Side-chain swaps in a minibinder against a Syntrophothermus Se/S carrier-like protein

The target is a putative Se/S carrier protein-like domain-containing protein from Syntrophothermus.

Target sequence: MEEVDWYVLFPNHHEGLRLYRKLQVHGISCTIAPTPRAVSCCCGISLVVPAEAVDEVKAVAETVQVKVEGIVPVAKRKQWKYRSS

Starting binder sequence: SNSKEAEVNYLIDAMMNGAGLSRKERLSLFRMLYNIVREAVDRAEDADEFRAFIDRAYRIVEEGGEGEQEEAMEMFLLMVRDHREDILDALRN

Structure prediction before any mutation:
């Protein structure tokens, strides 16, 4: 089954960290990750959130006035591949 | 276990739990962690985005002002913690 992670996109890393800190305070699960090339974001970092948290993340972002450029589904990343083989 | 794996776990925990660490101590831990994480990432063929991120954070820490350094160290630590499994796996291989 193909599963997705939801990536919250930002205009810059400062906005990303601001939202990340607020989500931590609210106990909302999120992970900082590099923005995948597939979504072509200018910022370089994203927050990965579970699907059930997306609406809450939008609400928190609006409350603290963090600029969010989008929240997009991205196929889950495969494990890193190594050179030694 | 690999001594570098143990060092990564120690450094992450020390930085995460280190409310009493001075700025100099955090910078020292950051540099040690960066070097090991960069070695791990260099073993991976498909971690270019992660590598670019950690290298950018490193440059900000080395070249930025105090506020920029603290933000970049925090960003780096969180990224490394959140990808600890990938990093440890790379160090094993």
């Amino acid at each position: 089954m193909e599963e997705v992670d939801w990536y919250v996109l930002f205009p810059n890393h400062h906005e990303g960290l601001r939202l990340y800190r607020k989500l931590q305070v609210h106990g909302i699960s999120c992970t900082i990750a590099p923005t995948p090339r597939a979504v072509s974001c200018c910022c370089g970092i994203s927050l990965v959130v579970p699907a059930e948290a997306v609406d809450e993340v939008k609400a928190v972002a609006e409350t603290v006035q963090v600029k969010v450029e989008g929240i997009v589904p991205v196929a889950k990343r495969k494990q890193w591949k190594y050179r030694s083989s | 276990s690999n001594s570098k794996e143990a060092e990564v776990n120690y450094l992450i925990d020390a930085m995460m739990n280190g409310a009493g660490l001075s700025r100099k101590e955090r910078l020292s831990l950051f540099r040690m962690l960066y070097n090991i994480v960069r070695e791990a990432v260099d073993r991976a063929e498909d971690a270019d985005e992660f590598r670019a991120f950690i290298d950018r954070a490193y440059r900000i820490v080395e070249e930025g002002g105090e506020g920029e350094q603290e933000e970049a160290m925090e960003m780096f630590l969180l990224m490394v913690r959140d990808h600890r499994e990938d990093i440890l796996d790379a160090l094993r291989n």

All structures here are computed, and every statement about binding is a prediction from those models, not a measurement.

Against the target, the binder's E49D variant is predicted to perform better than the starting design. In helix 3, E49 lies against target P36 and R37 and hydrogen bonds to the R37 backbone. The shorter aspartate makes a salt bridge with R37 instead, and binder H83 gains a hydrogen bond to the backbone of target I32. Either could contribute. This variant becomes the reference, the design on which the next swap is made and judged.

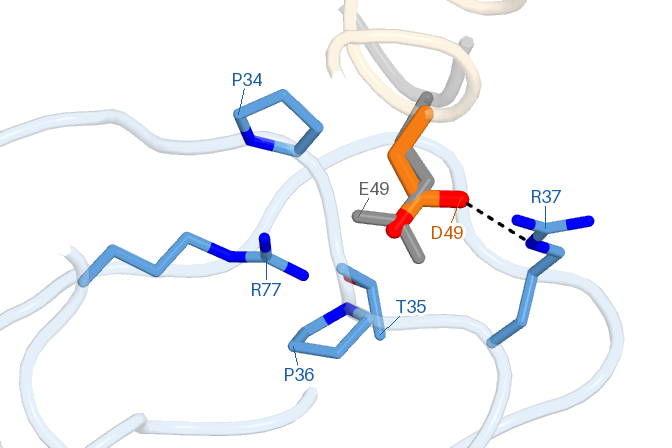
E49D beside target P34, T35, P36, R37 and R77, with the old side chain gray, the new one orange and target residues blue. Each close-up shows one of several predicted models, with close polar atoms joined by dashes; the discussion ignores those that don't recur across predictions.

The modeled interaction of the F50W variant gains strength over the reference. Both rings sit against target P34 and W80, so the contacts at this helix 3 position don't settle why. The surroundings shift, though: binder R56 gains a hydrogen bond to the target C43 backbone and binder M75 reaches target I32, while binder D49 loses its salt bridge and D46 lets go of target W80 and the K81 backbone. W50 carries forward.

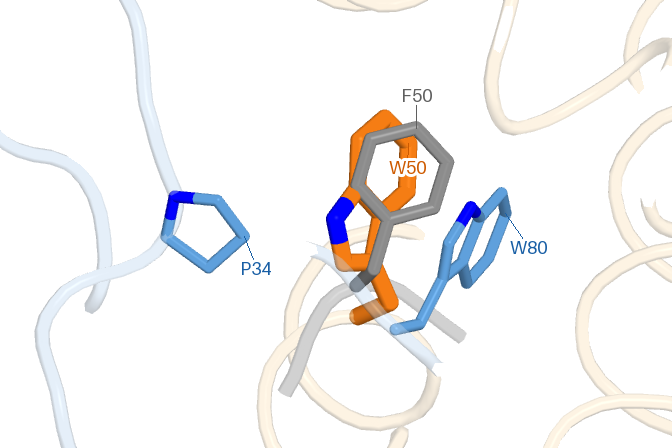
F50W with target P34 and W80.

For D42E, the predicted outcome is no change in affinity. In helix 2, binder D42 makes a backbone hydrogen bond to target R83, whereas the glutamate has no lasting contact. That bond looks dispensable, but the reference keeps D42.

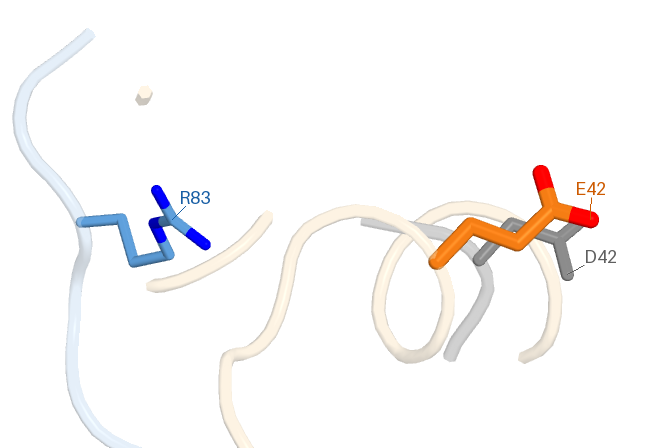
D42E with target R83.

Variant E71S, modeled against the target, shows no change in affinity. Binder E71, in helix 4, hydrogen bonds to target H14 and touches L17. Serine gives up both interactions and rests against target H13 and H14, which suggests the long acidic side chain is not essential. E71 stays.

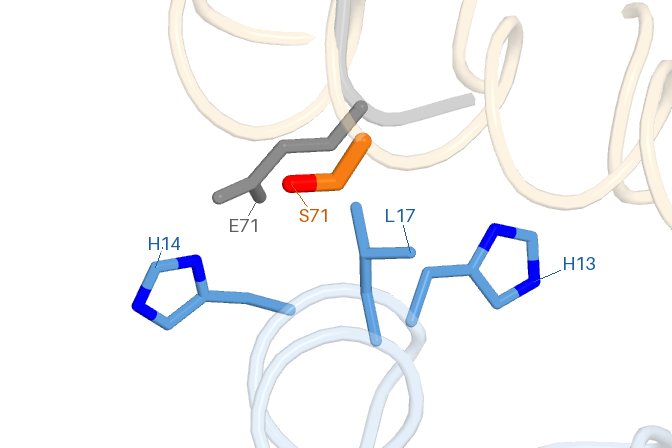
E71S with target H13, H14 and L17.

With E45K in place, predicted binding is about the same as for the reference. Either residue in this binder loop touches target R83 and pairs backbone to backbone with target K81. A main-chain bond needs no particular side chain, which may be why reversing the charge is tolerated. The swap is not kept.

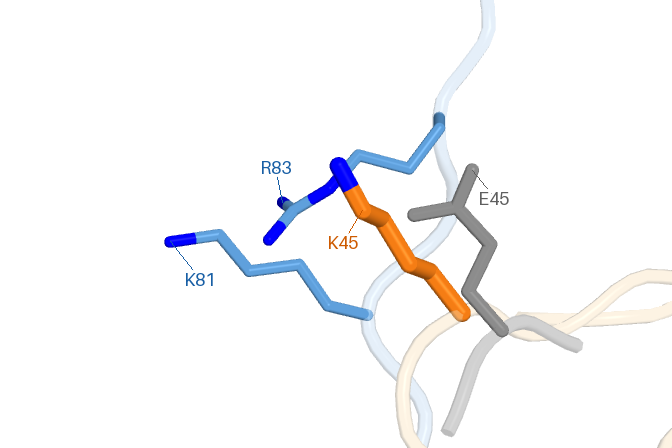
E45K with target K81 and R83.

Under A47Q/F53Y, predicted binding is far better. Binder A47, in the loop before helix 3, has no consistent target contact in the reference, while glutamine hydrogen bonds to target R77 and lies against W80. In helix 3, F53 touches target I45. Tyrosine keeps that contact, adds target H13 and G44, and hydrogen bonds to H13, as its hydroxyl allows. Both swaps add polar partners, so the credit can't be divided from this variant. The pair becomes the new reference.

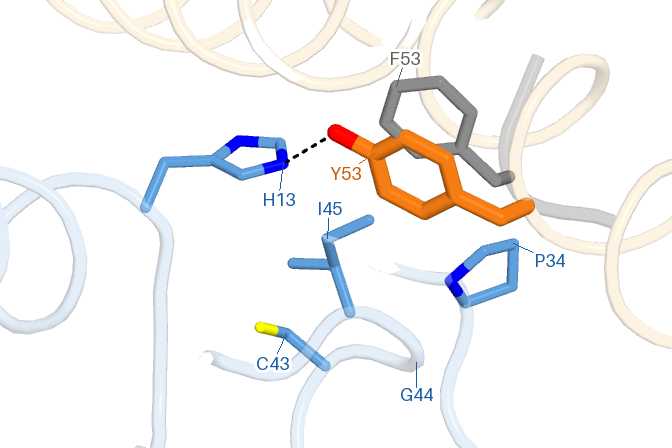
F53Y with target H13, P34, C43, G44 and I45.

Against the target, the E74Y variant is expected to perform on par with the reference. Binder E74, in helix 4, touches target L17 and forms a salt bridge with R21. Tyrosine keeps only the L17 contact. The charge pair may be worth little, or the ring may make up for it. E74 remains.

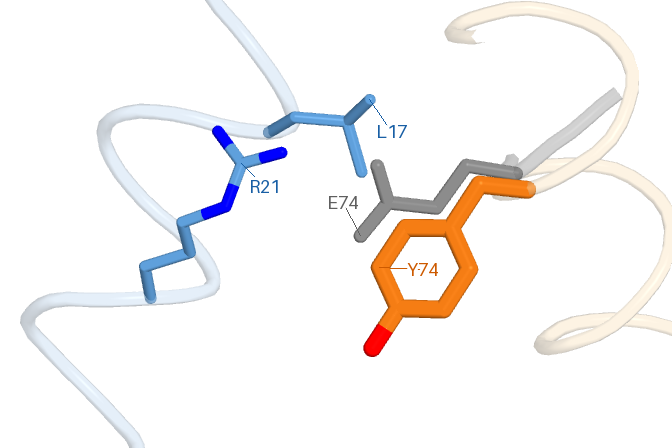
E74Y with target L17 and R21.

The modeled interaction of the D86L/A90L variant keeps the strength of the reference. Late in helix 4, the leucines meet the same partners as the residues they replace: target W80 for position 86, and W80 and Y82 for position 90. Leucine generally suits aromatic neighbors, but binder I87 loses its W80 contact, so packing may simply be redistributed. Neither swap is kept.

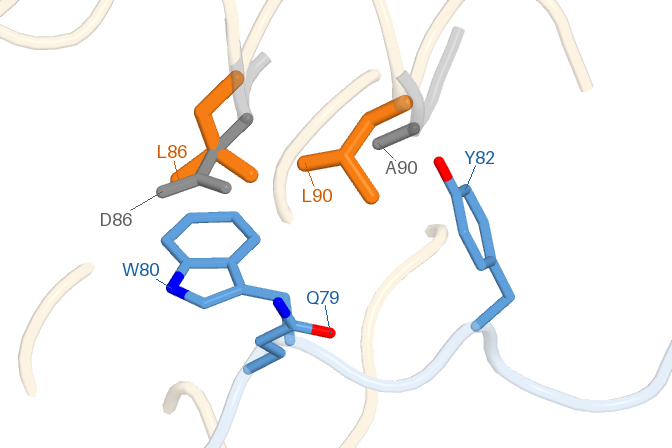
D86L/A90L with target Q79, W80 and Y82.

For D48M, the prediction is no change in affinity. Aspartate and methionine at this helix 3 position both only graze target R37, probably too lightly for charge or hydrophobicity to matter. The reference stands.

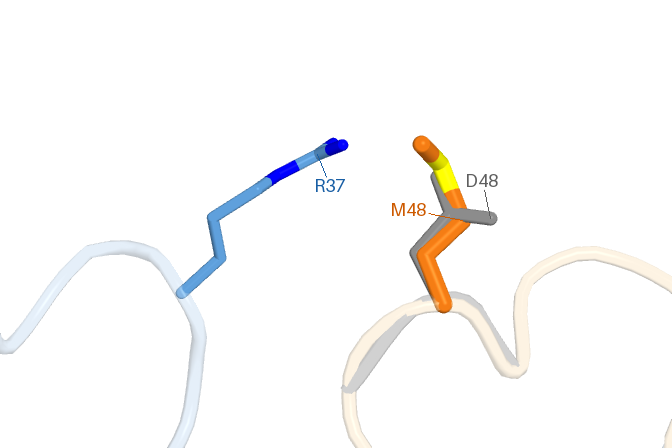
D48M with target R37.

Variant W50F/D86L, modeled against the target, shows no change in affinity. Binder F50 meets target P34 and W80 as tryptophan does, and L86 stays against W80. Binder Q47 gains a hydrogen bond to target W80, while H83 loses its bond to the target I32 backbone. Despite its earlier gain, tryptophan appears replaceable in this setting, although the second swap clouds the comparison. W50 and D86 stay.

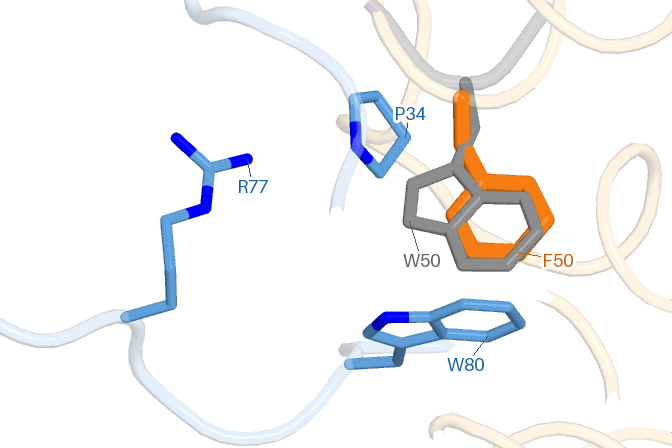
W50F with target P34, R77 and W80.

With Y53W in place, predicted binding is weaker than for the reference. Tryptophan still covers target H13, G44 and I45, but the hydrogen bond to H13 is gone. The likely lesson is that ring bulk cannot substitute for a well-placed hydroxyl, which also supports a role for Y53 in the earlier large gain. Y53 is retained.

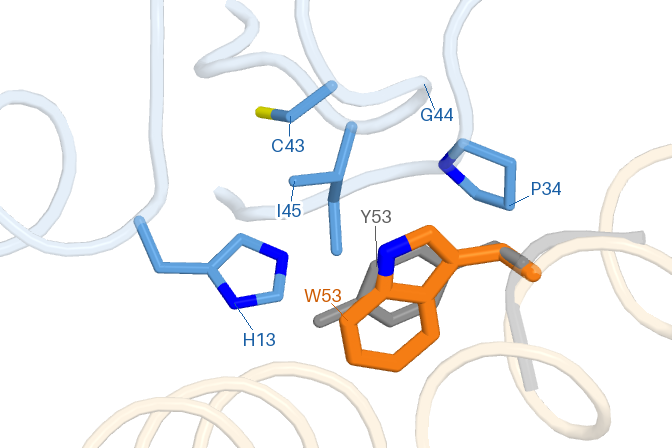
Y53W with target H13, P34, C43, G44 and I45.

Under D49S/M75I, predicted binding is worse. In the current reference, binder D49 touches target P34 and forms a salt bridge with R77, whereas serine only skims that region. In helix 4, M75 reaches target F10, H13, G16, L17, I32 and I45. The shorter, branched isoleucine keeps only H13, L17 and I45. The lost charge pair, the thinner packing or both could be responsible, and neither swap carries forward.

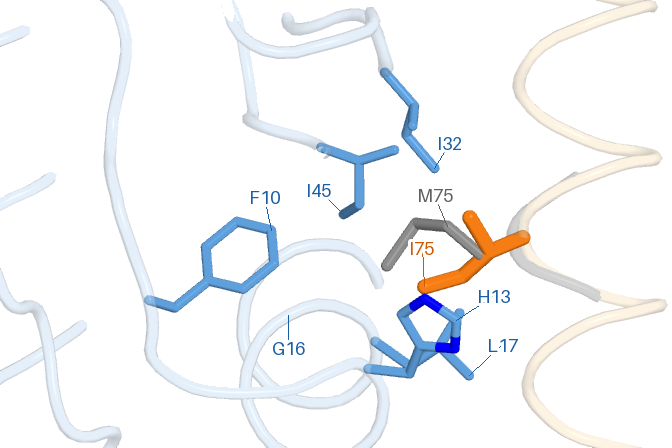
M75I with target F10, H13, G16, L17, I32 and I45.

Against the target, the A52I variant is predicted to perform on par with the reference. Binder A52, in helix 3, hardly reaches target R37, and isoleucine makes firmer contact. Leaning on a flexible, charged side chain apparently adds little, so A52 stays.

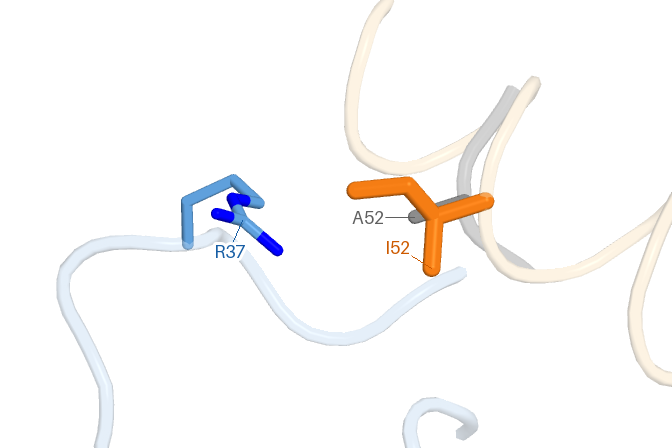
A52I with target R37.

The modeled interaction of the A44G variant keeps the strength of the reference. In the binder loop, A44 rests against target W80, while glycine only brushes target K81 and Y82. Binder D42 and Q47 lose their hydrogen bonds to target R83 and R77, and binder N93 gains one to Y82. The region seems able to rearrange at little net cost. A44 is retained.

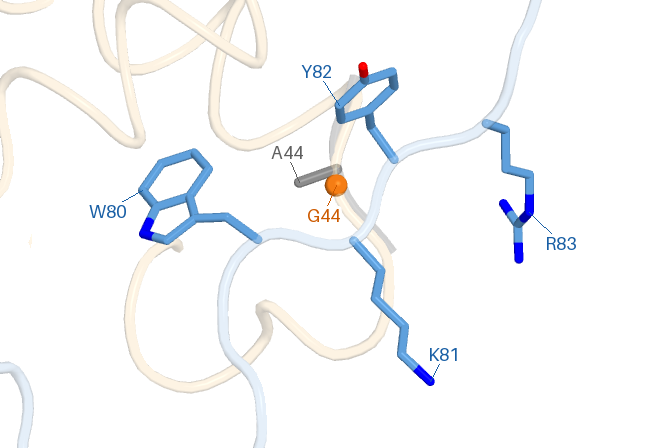
A44G with target W80, K81, Y82 and R83.

For W50Y/A52D, the predicted outcome is unchanged affinity. Binder Y50 keeps the contacts with target P34 and W80, so another aromatic fits there. D52 turns a glancing contact with target R37 into a salt bridge, while binder Q47 loses its bond to target R77. These effects may cancel or may each be small. The reference stands.

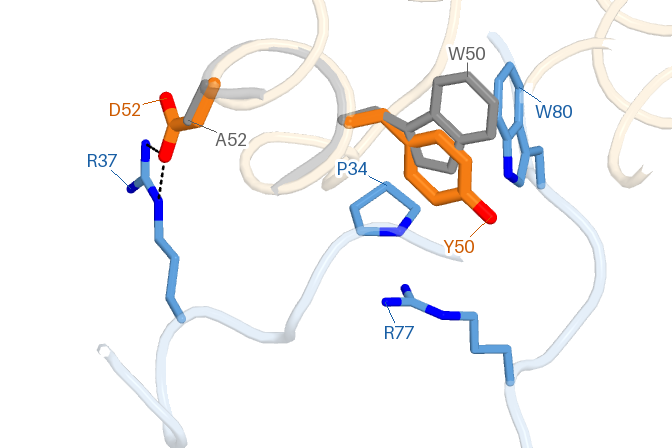
W50Y/A52D with target P34, R37, R77 and W80.

Variant A40L/N93W, modeled against the target, shows no change in affinity. Position 40 in helix 2 stays at the fringe of target W80 with either side chain. At the binder's C-terminus, N93 touches target Y82, and tryptophan extends that to W80 and K81. Meanwhile binder A44 and I87 lose W80, and D89 loses Y82, so the big ring may just displace other contacts. Neither swap is kept.

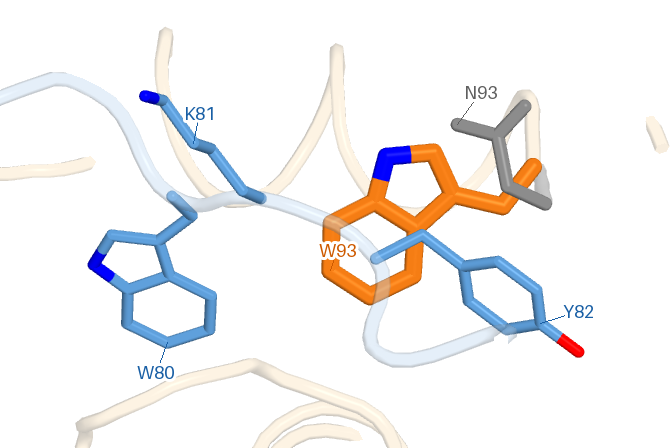
N93W with target W80, K81 and Y82.

With E71H in place, predicted binding is about the same as for the reference. Histidine lies against target H13, H14 and L17 without glutamate's hydrogen bond to H14, and binder Q47 again loses its bond to target R77. As with serine, the H14 bond looks optional. E71 stays.

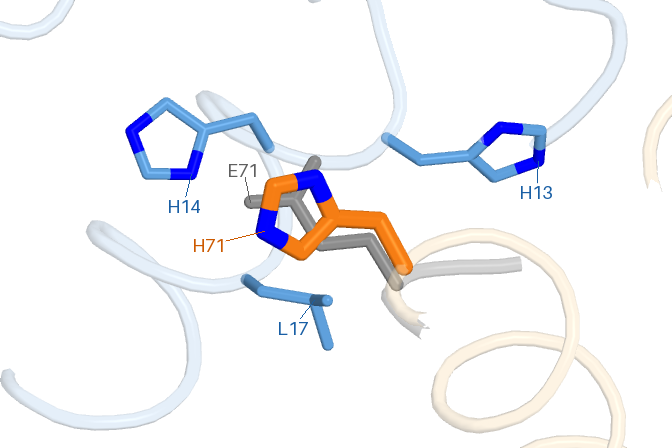
E71H with target H13, H14 and L17.

The best design overall is A47Q/E49D/F50W/F53Y, which has a confidently modeled interface and is predicted to bind far better than the start.

Final binder sequence: SNSKEAEVNYLIDAMMNGAGLSRKERLSLFRMLYNIVREAVDRAEDQDDWRAYIDRAYRIVEEGGEGEQEEAMEMFLLMVRDHREDILDALRN

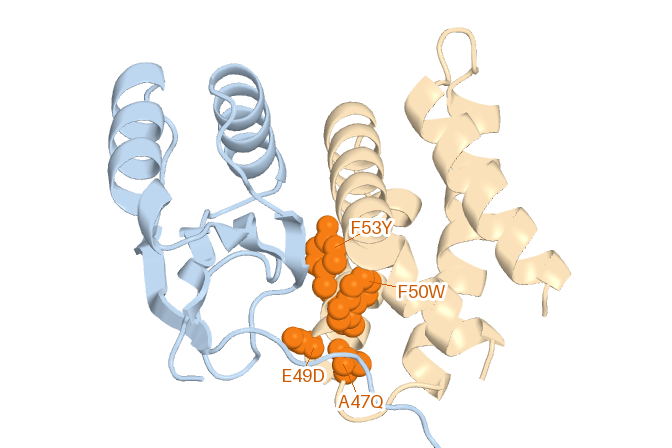
The whole final complex, with the target pale blue, the binder pale orange and side chains that differ from the start as orange spheres.

The predictions favor a binder that combines aromatic and hydrophobic packing with a few well-placed polar groups. The clearest preference is tyrosine at binder position 53, covering target G44 and I45 while hydrogen bonding to H13. Position 50 suits an aromatic against target P34 and W80: tryptophan gives a predicted gain, though phenylalanine and tyrosine hold up in later paired swaps. Aspartate is favored at 49, near target R37 and R77, as is a long, flexible methionine at 75, reaching target F10, L17, I32 and I45. The evidence against shortening those side chains comes only from changing them together. Glutamine at 47 belongs to the most successful pair, but its bond to target R77 can disappear without a predicted penalty. Binder L78 and M79 add hydrophobic contact around target I32, though neither is tested.

The models argue against tryptophan at 53 and against combining serine at 49 with isoleucine at 75. They show no net reward for the extra bulk tried around target W80 and Y82 at binder positions 40, 86, 90 and 93, or for new contacts from 52 to target R37. Binder positions 42, 44, 45, 48, 71 and 74 tolerate the swaps tried, with no predicted gain.